# Tuning a minibinder against Hcp

The target is the type VI secretion system tube protein Hcp from a Planctomycetota bacterium.

Target sequence: MSDEIKQSWSVRFNSLARFLKAGDSVSDKCDILSFSHGMSAEAQVAGSPRRVHMYDVSVVRYCDAATPVLMRLCQTGESLPSVVIEMRAEKDGKELYRMAFEILNARVSRINPGGSSGSMDYRPIEDIGFTFEKLRVNVTHGEQNGSAELTPPSP

Starting binder sequence: MTERYRVTISGESDDTSAEVTRIAPQELRVRFRRKDGSEYTRHLFFKEGTVREVLEIYFMNYNVRIERL

A model of the two together, with the target as the first chain:
Amino acid sequence: MSDEIKQSWSVRFNSLARFLKAGDSVSDKCDILSFSHGMSAEAQVAGSPRRVHMYDVSVVRYCDAATPVLMRLCQTGESLPSVVIEMRAEKDGKELYRMAFEILNARVSRINPGGSSGSMDYRPIEDIGFTFEKLRVNVTHGEQNGSAELTPPSP
Amino acid sequence: MTERYRVTISGESDDTSAEVTRIAPQELRVRFRRKDGSEYTRHLFFKEGTVREVLEIYFMNYNVRIERL
């Protein structure tokens, strides 16, 4: 048995199969290299609603057979019911930490395959951004647990 | 000492630079500056690699120079 902390970093594109052509064989779950997000609020002005900016959630992953499907979704603007980004850490089969971003009614706002990193893998890398109707964030750390459900402001 | 970087972004991008701070072993705070002087922040979470390697990938579609501060 290893004393190492084992980490898994993944994204799942729920219902991706809905958009496949006959004969396609595409996994809806894959490892990721990184993910990012951001949100901010402007200083409150008396008598006005609080202005909040929510930026897309993005992932970096190796291109695979899902890449063309995701590119088509970017072109069409069709949404996935959800995209789930999950980071977990465990030791000896016990979960130490879990962070999950559940991106509801996710649209691919950008997809940028390419770039040579001279890195450790022959596969091209892509950056994918998602806009959404709702974002659920859950963090579990030991016995501590926190969650939020966030809705971007309307245009 | 906290790892920090300045990323200079060239070309047509509205973003002109970013200041990057490693705030945890696998988390970077990326504070972008736009042409109009406004700023916004994203947090970047990464599984492995040096900060420079992570930034090279993150900015792979930009024309950038990455300097350790």
């Amino acid at each position: 048995m290893s004393d190492e902390i084992k980490q898994s970093w993944s994204v799942r594109f729920n219902s991706l199969a809905r958009f496949l052509k006959a004969g396609d064989s595409v996994s809806d779950k894959c490892d990721i290299l990184s993910f990012s997000h951001g949100m901010s609020a402007e200083a409150q002005v008396a008598g006005s609603p609080r202005r909040v900016h929510m930026y897309d959630v993005s992932v970096v992953r190796y291109c695979d057979a899902a890449t063309p499907v995701l590119m088509r979704l970017c072109q069409t603007g069709e949404s996935l019911p959800s995209v789930v980004i999950e980071m977990r850490a465990e030791k000896d089969g016990k979960e130490l930490y879990r962070m999950a971003f559940e991106i509801l009614n996710a649209r691919v706002s950008r997809i940028n395959p390419g770039g040579s990193s001279g890195s450790m893998d022959y596969r091209p890398i892509e950056d994918i951004g998602f806009t959404f109707e709702k974002l659920r964030v859950n963090v579990t750390h030991g016995e501590q647990n926190g969650s939020a459900e966030l809705t971007p402001p309307s245009p | 000492m906290t790892e920090r970087y300045r990323v200079t972004i060239s070309g047509e991008s509205d973003d002109t630079s970013a200041e990057v701070t490693r705030i945890a072993p696998q988390e970077l705070r990326v504070r972008f500056r736009r042409k109009d002087g406004s700023e916004y922040t994203r947090h970047l979470f990464f599984k492995e690699g040096t900060v420079r390697e992570v930034l090279e990938i993150y900015f792979m579609n930009y024309n950038v120079r990455i300097e350790r501060l």

All structures and binding outcomes here come from computation, not from measurement.

## 1. What does Q26→S do to the binder?

The variant is far inferior by the score to the starting design, our first parent sequence. The binder's loop residue Q26 hydrogen-bonds to target Q7 and rests against target W9. Serine is probably too short to do both, and no reliable binding arrangement emerges.

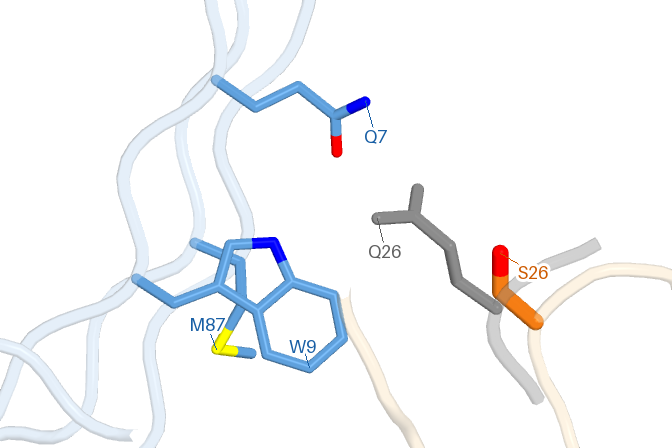
Q26→S is shown near target Q7, W9 and M87, with the old side chain gray, the new one orange and target residues blue. Throughout, dashed lines are the polar contacts of just the one model drawn; the description keeps to bonds found in a majority of the models.

## 2. How does Q26→G + K47→E fare?

By the score, the pair is greatly inferior. Both original loop residues touch target W9, and the variant cannot be placed with confidence. Either mutation could be responsible.

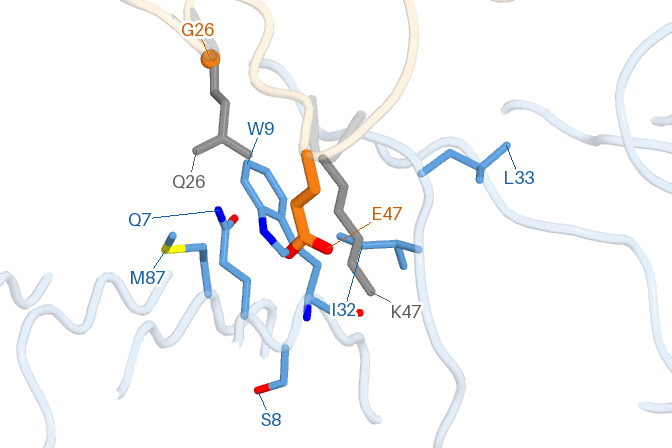
Q26→G + K47→E is laid onto the earlier design's pose, near target Q7, W9 and L33.

## 3. What about K47→E alone?

It too is far inferior by the score. Glutamate keeps lysine's contact with target W9 and its backbone hydrogen bond to target L33, so the contacts offer no explanation. A positive charge may simply suit the electron-rich tryptophan ring better.

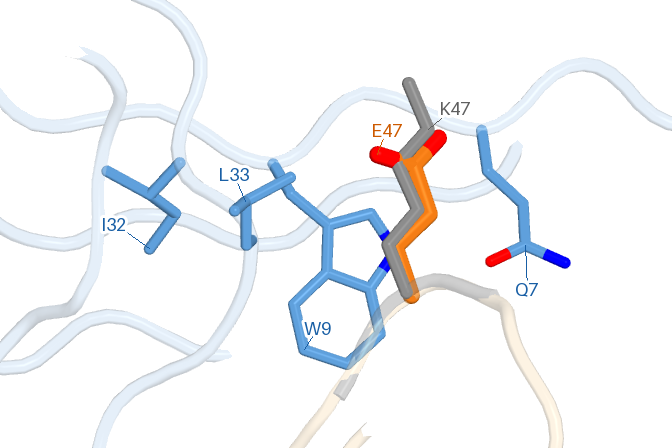
K47→E appears beside target Q7, W9, I32 and L33.

## 4. What happens with R42→M?

The result is much inferior by the score. R42, on the binder's fourth strand, hydrogen-bonds to target S36 and D56, lies against H37 and forms a salt bridge with D56. Methionine cannot replace those polar links, which may be why its binding mode is uncertain.

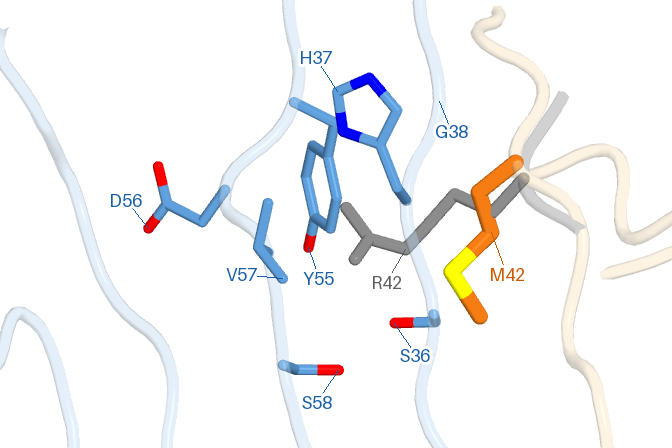
R42→M is drawn with target S36, H37 and D56.

## 5. How does Y40→M + K47→P compare?

This combination is far inferior by the score. Methionine on the fourth strand still touches target Y55, and binder F45 and I57 gain contacts with target H37 and V60, respectively. Proline touches target W9 and L33 but, lacking an amide hydrogen, loses the backbone bond to L33. That loss is a plausible cause, though neither mutation is tested alone.

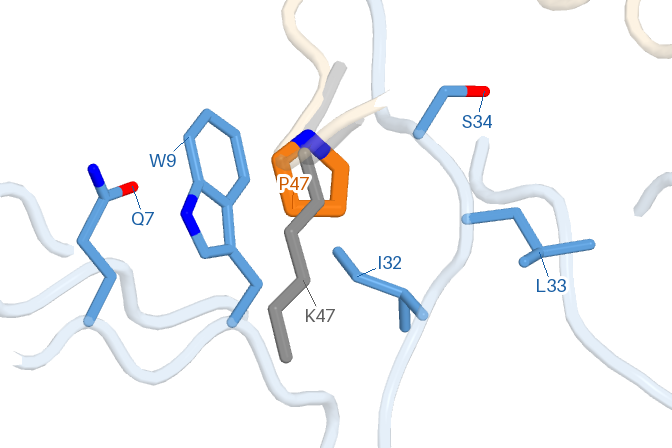
K47→P sits among target W9, I32, L33 and S34.

## 6. What is the effect of R42→W?

Tryptophan proves greatly inferior by the score. Arginine's network with target S36 and D56 gives way to an unreliable model, suggesting that a bulky ring is no substitute for a flexible, charged hydrogen-bond donor.

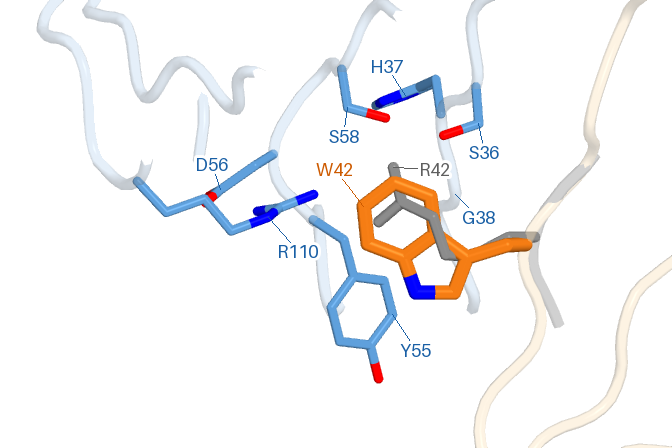
R42→W is shown near target S36, D56 and R110.

## 7. And R42→N?

By the score it is also far inferior, and no trustworthy complex results. Asparagine can hydrogen-bond, but it is neutral and probably too short to span target S36 and D56 as arginine does.

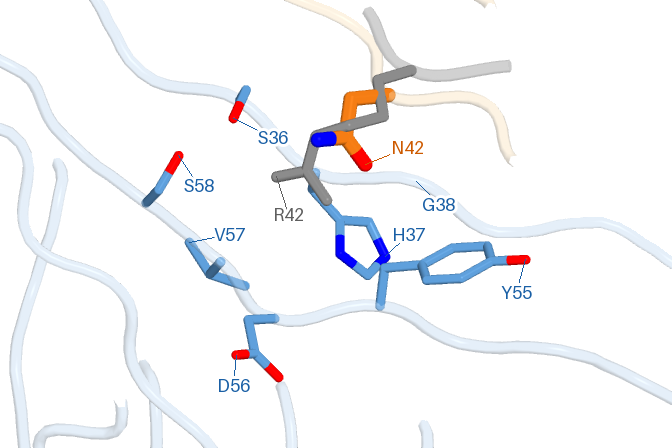
R42→N appears with target S36, H37 and D56.

## 8. What does H43→M change?

This mutation is superior by the score and joins the parent sequence. Position 43, on the fourth strand, keeps its backbone pairing with target H37 and adds a backbone hydrogen bond to target S36. Binder F45 now touches target H37 and M99, and binder Y58 hydrogen-bonds to target S36, which binder L44 no longer contacts closely. The benefit may therefore be indirect, through how the strand settles.

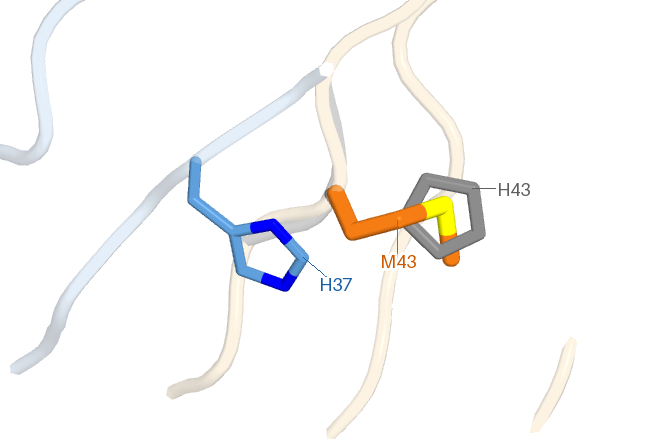
H43→M is drawn beside target H37.

## 9. How does R42→M behave alongside binder M43?

As in round 4, it is much inferior by the score, with no dependable placement. In this parent sequence R42 hydrogen-bonds to target S36 and D56 without the salt bridge, so its hydrogen bonds seem to matter in their own right.

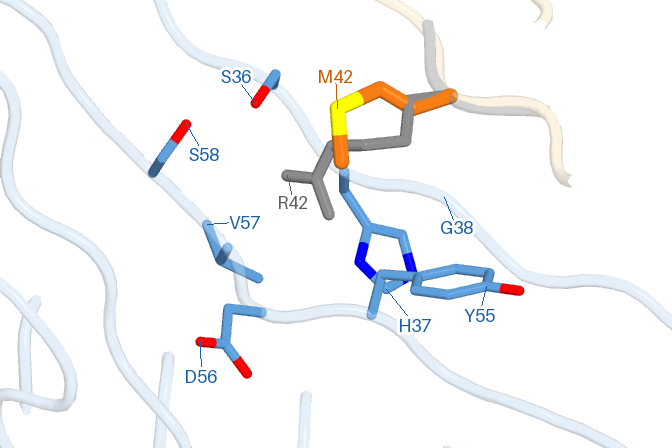
R42→M is seen against target S36, H37 and D56.

## 10. What comes of Q26→R?

The variant is inferior by the score, by a wide margin, and its position on the target is unresolved. With serine also faring poorly, glutamine's particular length and neutral amide appear to suit target Q7 and W9.

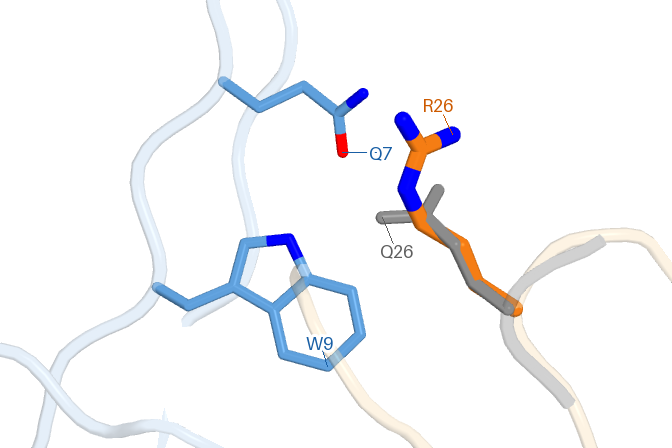
Q26→R is shown next to target Q7 and W9.

## 11. Where does Y40→W leave the design?

It leaves it far inferior by the score. Tryptophan still meets target Y55, but binder F45 loses target H37 and M99, and binder Y58 loses its bond to target S36. The larger ring may shift the strand, undoing gains from round 8.

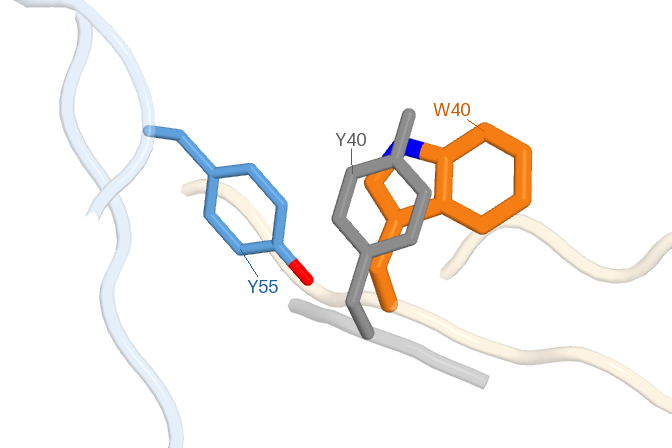
Y40→W appears beside target Y55.

## 12. How does R42→Y turn out?

Tyrosine is inferior by the score, a milder setback than the other replacements here. It lies against target S36, H37, G38 and Y55 but makes none of arginine's hydrogen bonds. Binder M43 and Y58 also lose their bonds to target S36. Packing apparently compensates only in part.

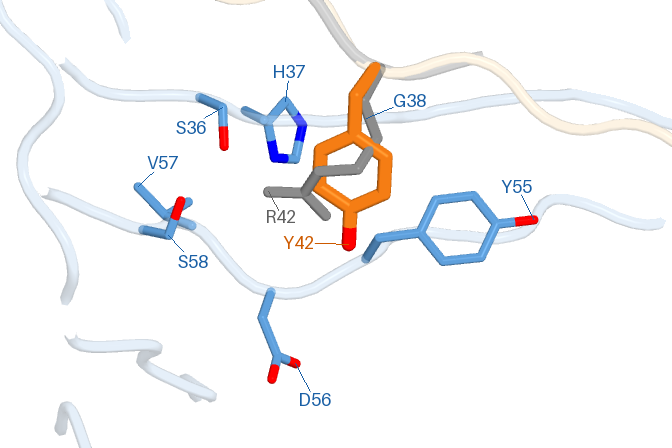
R42→Y is drawn with target S36, H37, G38 and Y55.

## 13. What follows from F45→W + N61→S?

By the score the pair is superior, and both mutations are carried forward. On the fourth strand, W45 retains target W9, F35 and M99 and the backbone pairing with F35, while trading target H37 for S36 and F101. The binder's loop residue S61 touches target N112 as asparagine did, and binder Y58 loses its bond to target S36. The larger ring plausibly fills the hydrophobic patch better, but this round cannot divide the credit.

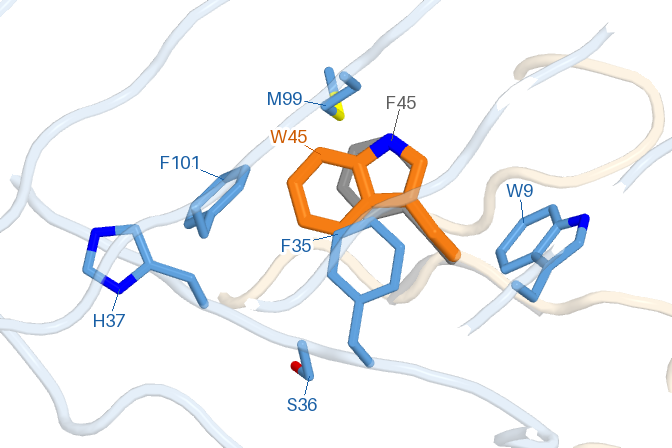
F45→W is shown among target W9, F35, M99 and F101.

## 14. What if we apply M43→H + W45→F?

The double reversion is far inferior by the score. Binder position 43 loses its bond to target S36, and position 45 gives up target S36, M99 and F101 while regaining H37. Only N61→S remains from the accepted mutations, so it seems unable to sustain the advantage alone.

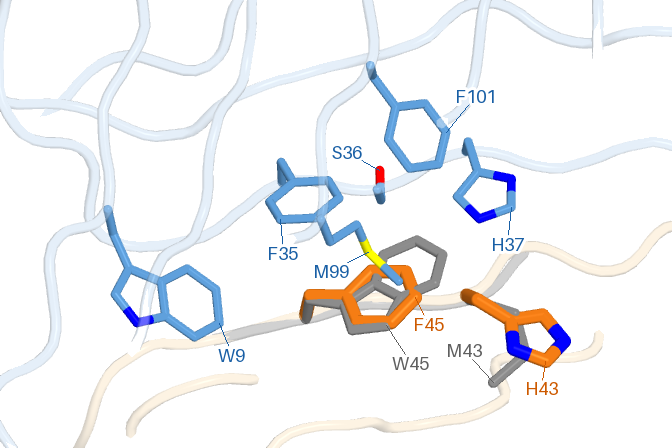
M43→H + W45→F appears with target F35, S36, H37, M99 and F101.

## 15. How does the design respond to F46→I?

It becomes greatly inferior by the score and lacks a convincing docked structure. Binder F46, on the fourth strand, only grazes target W9, L33 and S34, so contacts explain little. Its ring may support the binder's own fold.

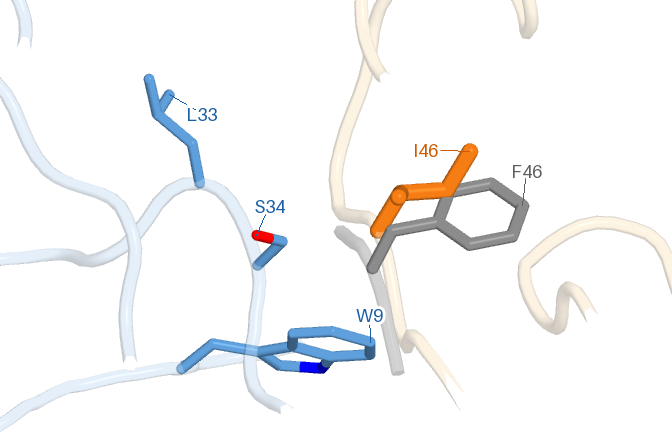
F46→I is drawn near target W9, L33 and S34.

## 16. What does L44→D + I57→T bring?

It gives a much inferior design by the score, with no clear binding geometry. Binder L44 sits on the fourth strand, scarcely meeting target S34 to S36, whereas I57 on the binder's helix contacts target V60, S117 and I125. Charging the strand or shortening the helix side chain could each be at fault.

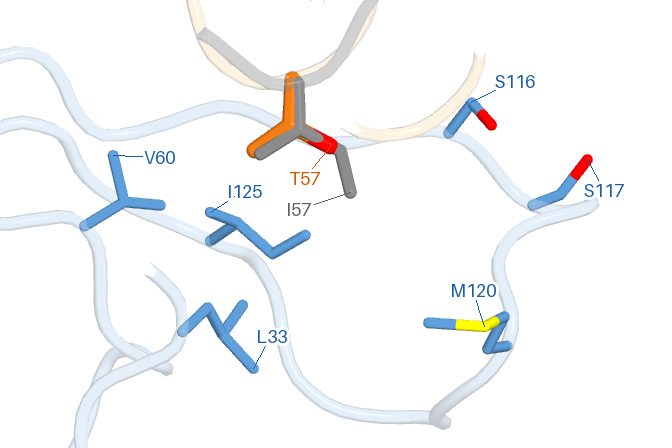
I57→T is shown with target V60, S117 and I125.

## 17. How does I57→R perform?

Arginine is superior by the score and enters the parent sequence. It keeps target I125 but loses V60 and S117, while binder M60 exchanges target D127 for G115. These contacts do not clearly explain the gain. Perhaps arginine's long stem preserves some packing while its charged tip stays solvated.

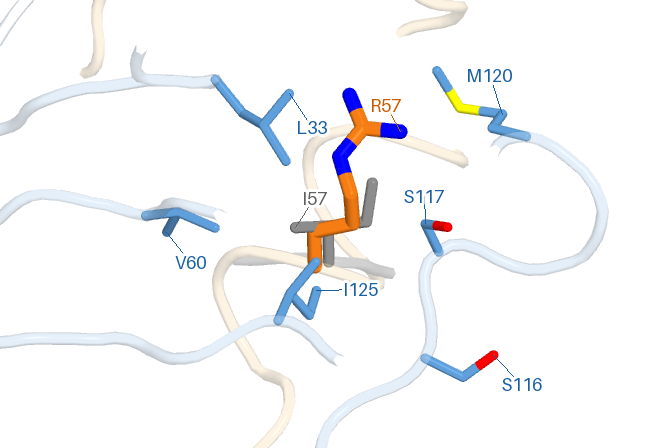
I57→R appears with target V60, S117 and I125.

## Which design is best overall?

The best carries H43→M + F45→W + I57→R + N61→S. It is far superior by the score to the starting design, and its interface is predicted with confidence.

Final binder sequence: MTERYRVTISGESDDTSAEVTRIAPQELRVRFRRKDGSEYTRMLWFKEGTVREVLERYFMSYNVRIERL

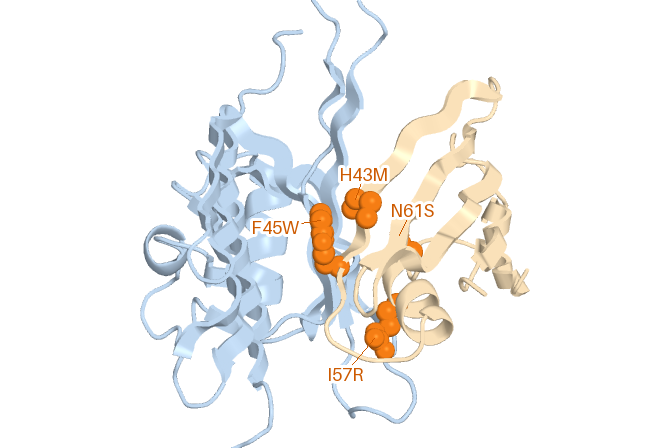
The final complex shows the target in pale blue and the binder in pale orange, with side chains that differ from the start as orange spheres.

## What does this target want from a binder?

The predictions favor a binder whose backbone at positions 43, 45 and 47 pairs with target H37, F35 and L33. Along this stretch they prefer arginine at 42 for hydrogen bonds to target S36 and D56, and methionine at 43. Tryptophan at 45, tested only with serine at 61, covers target W9, F35 and F101.

On the binder's flanks, they favor glutamine at 26 and lysine at 47 around target W9, tyrosine at 40 against target Y55, and arginine at 57 beside target I125.

They disfavor the neutral replacements tried for binder R42, serine or arginine at 26, glutamate at 47, tryptophan at 40, and isoleucine at 46, even though F46 hardly contacts the target.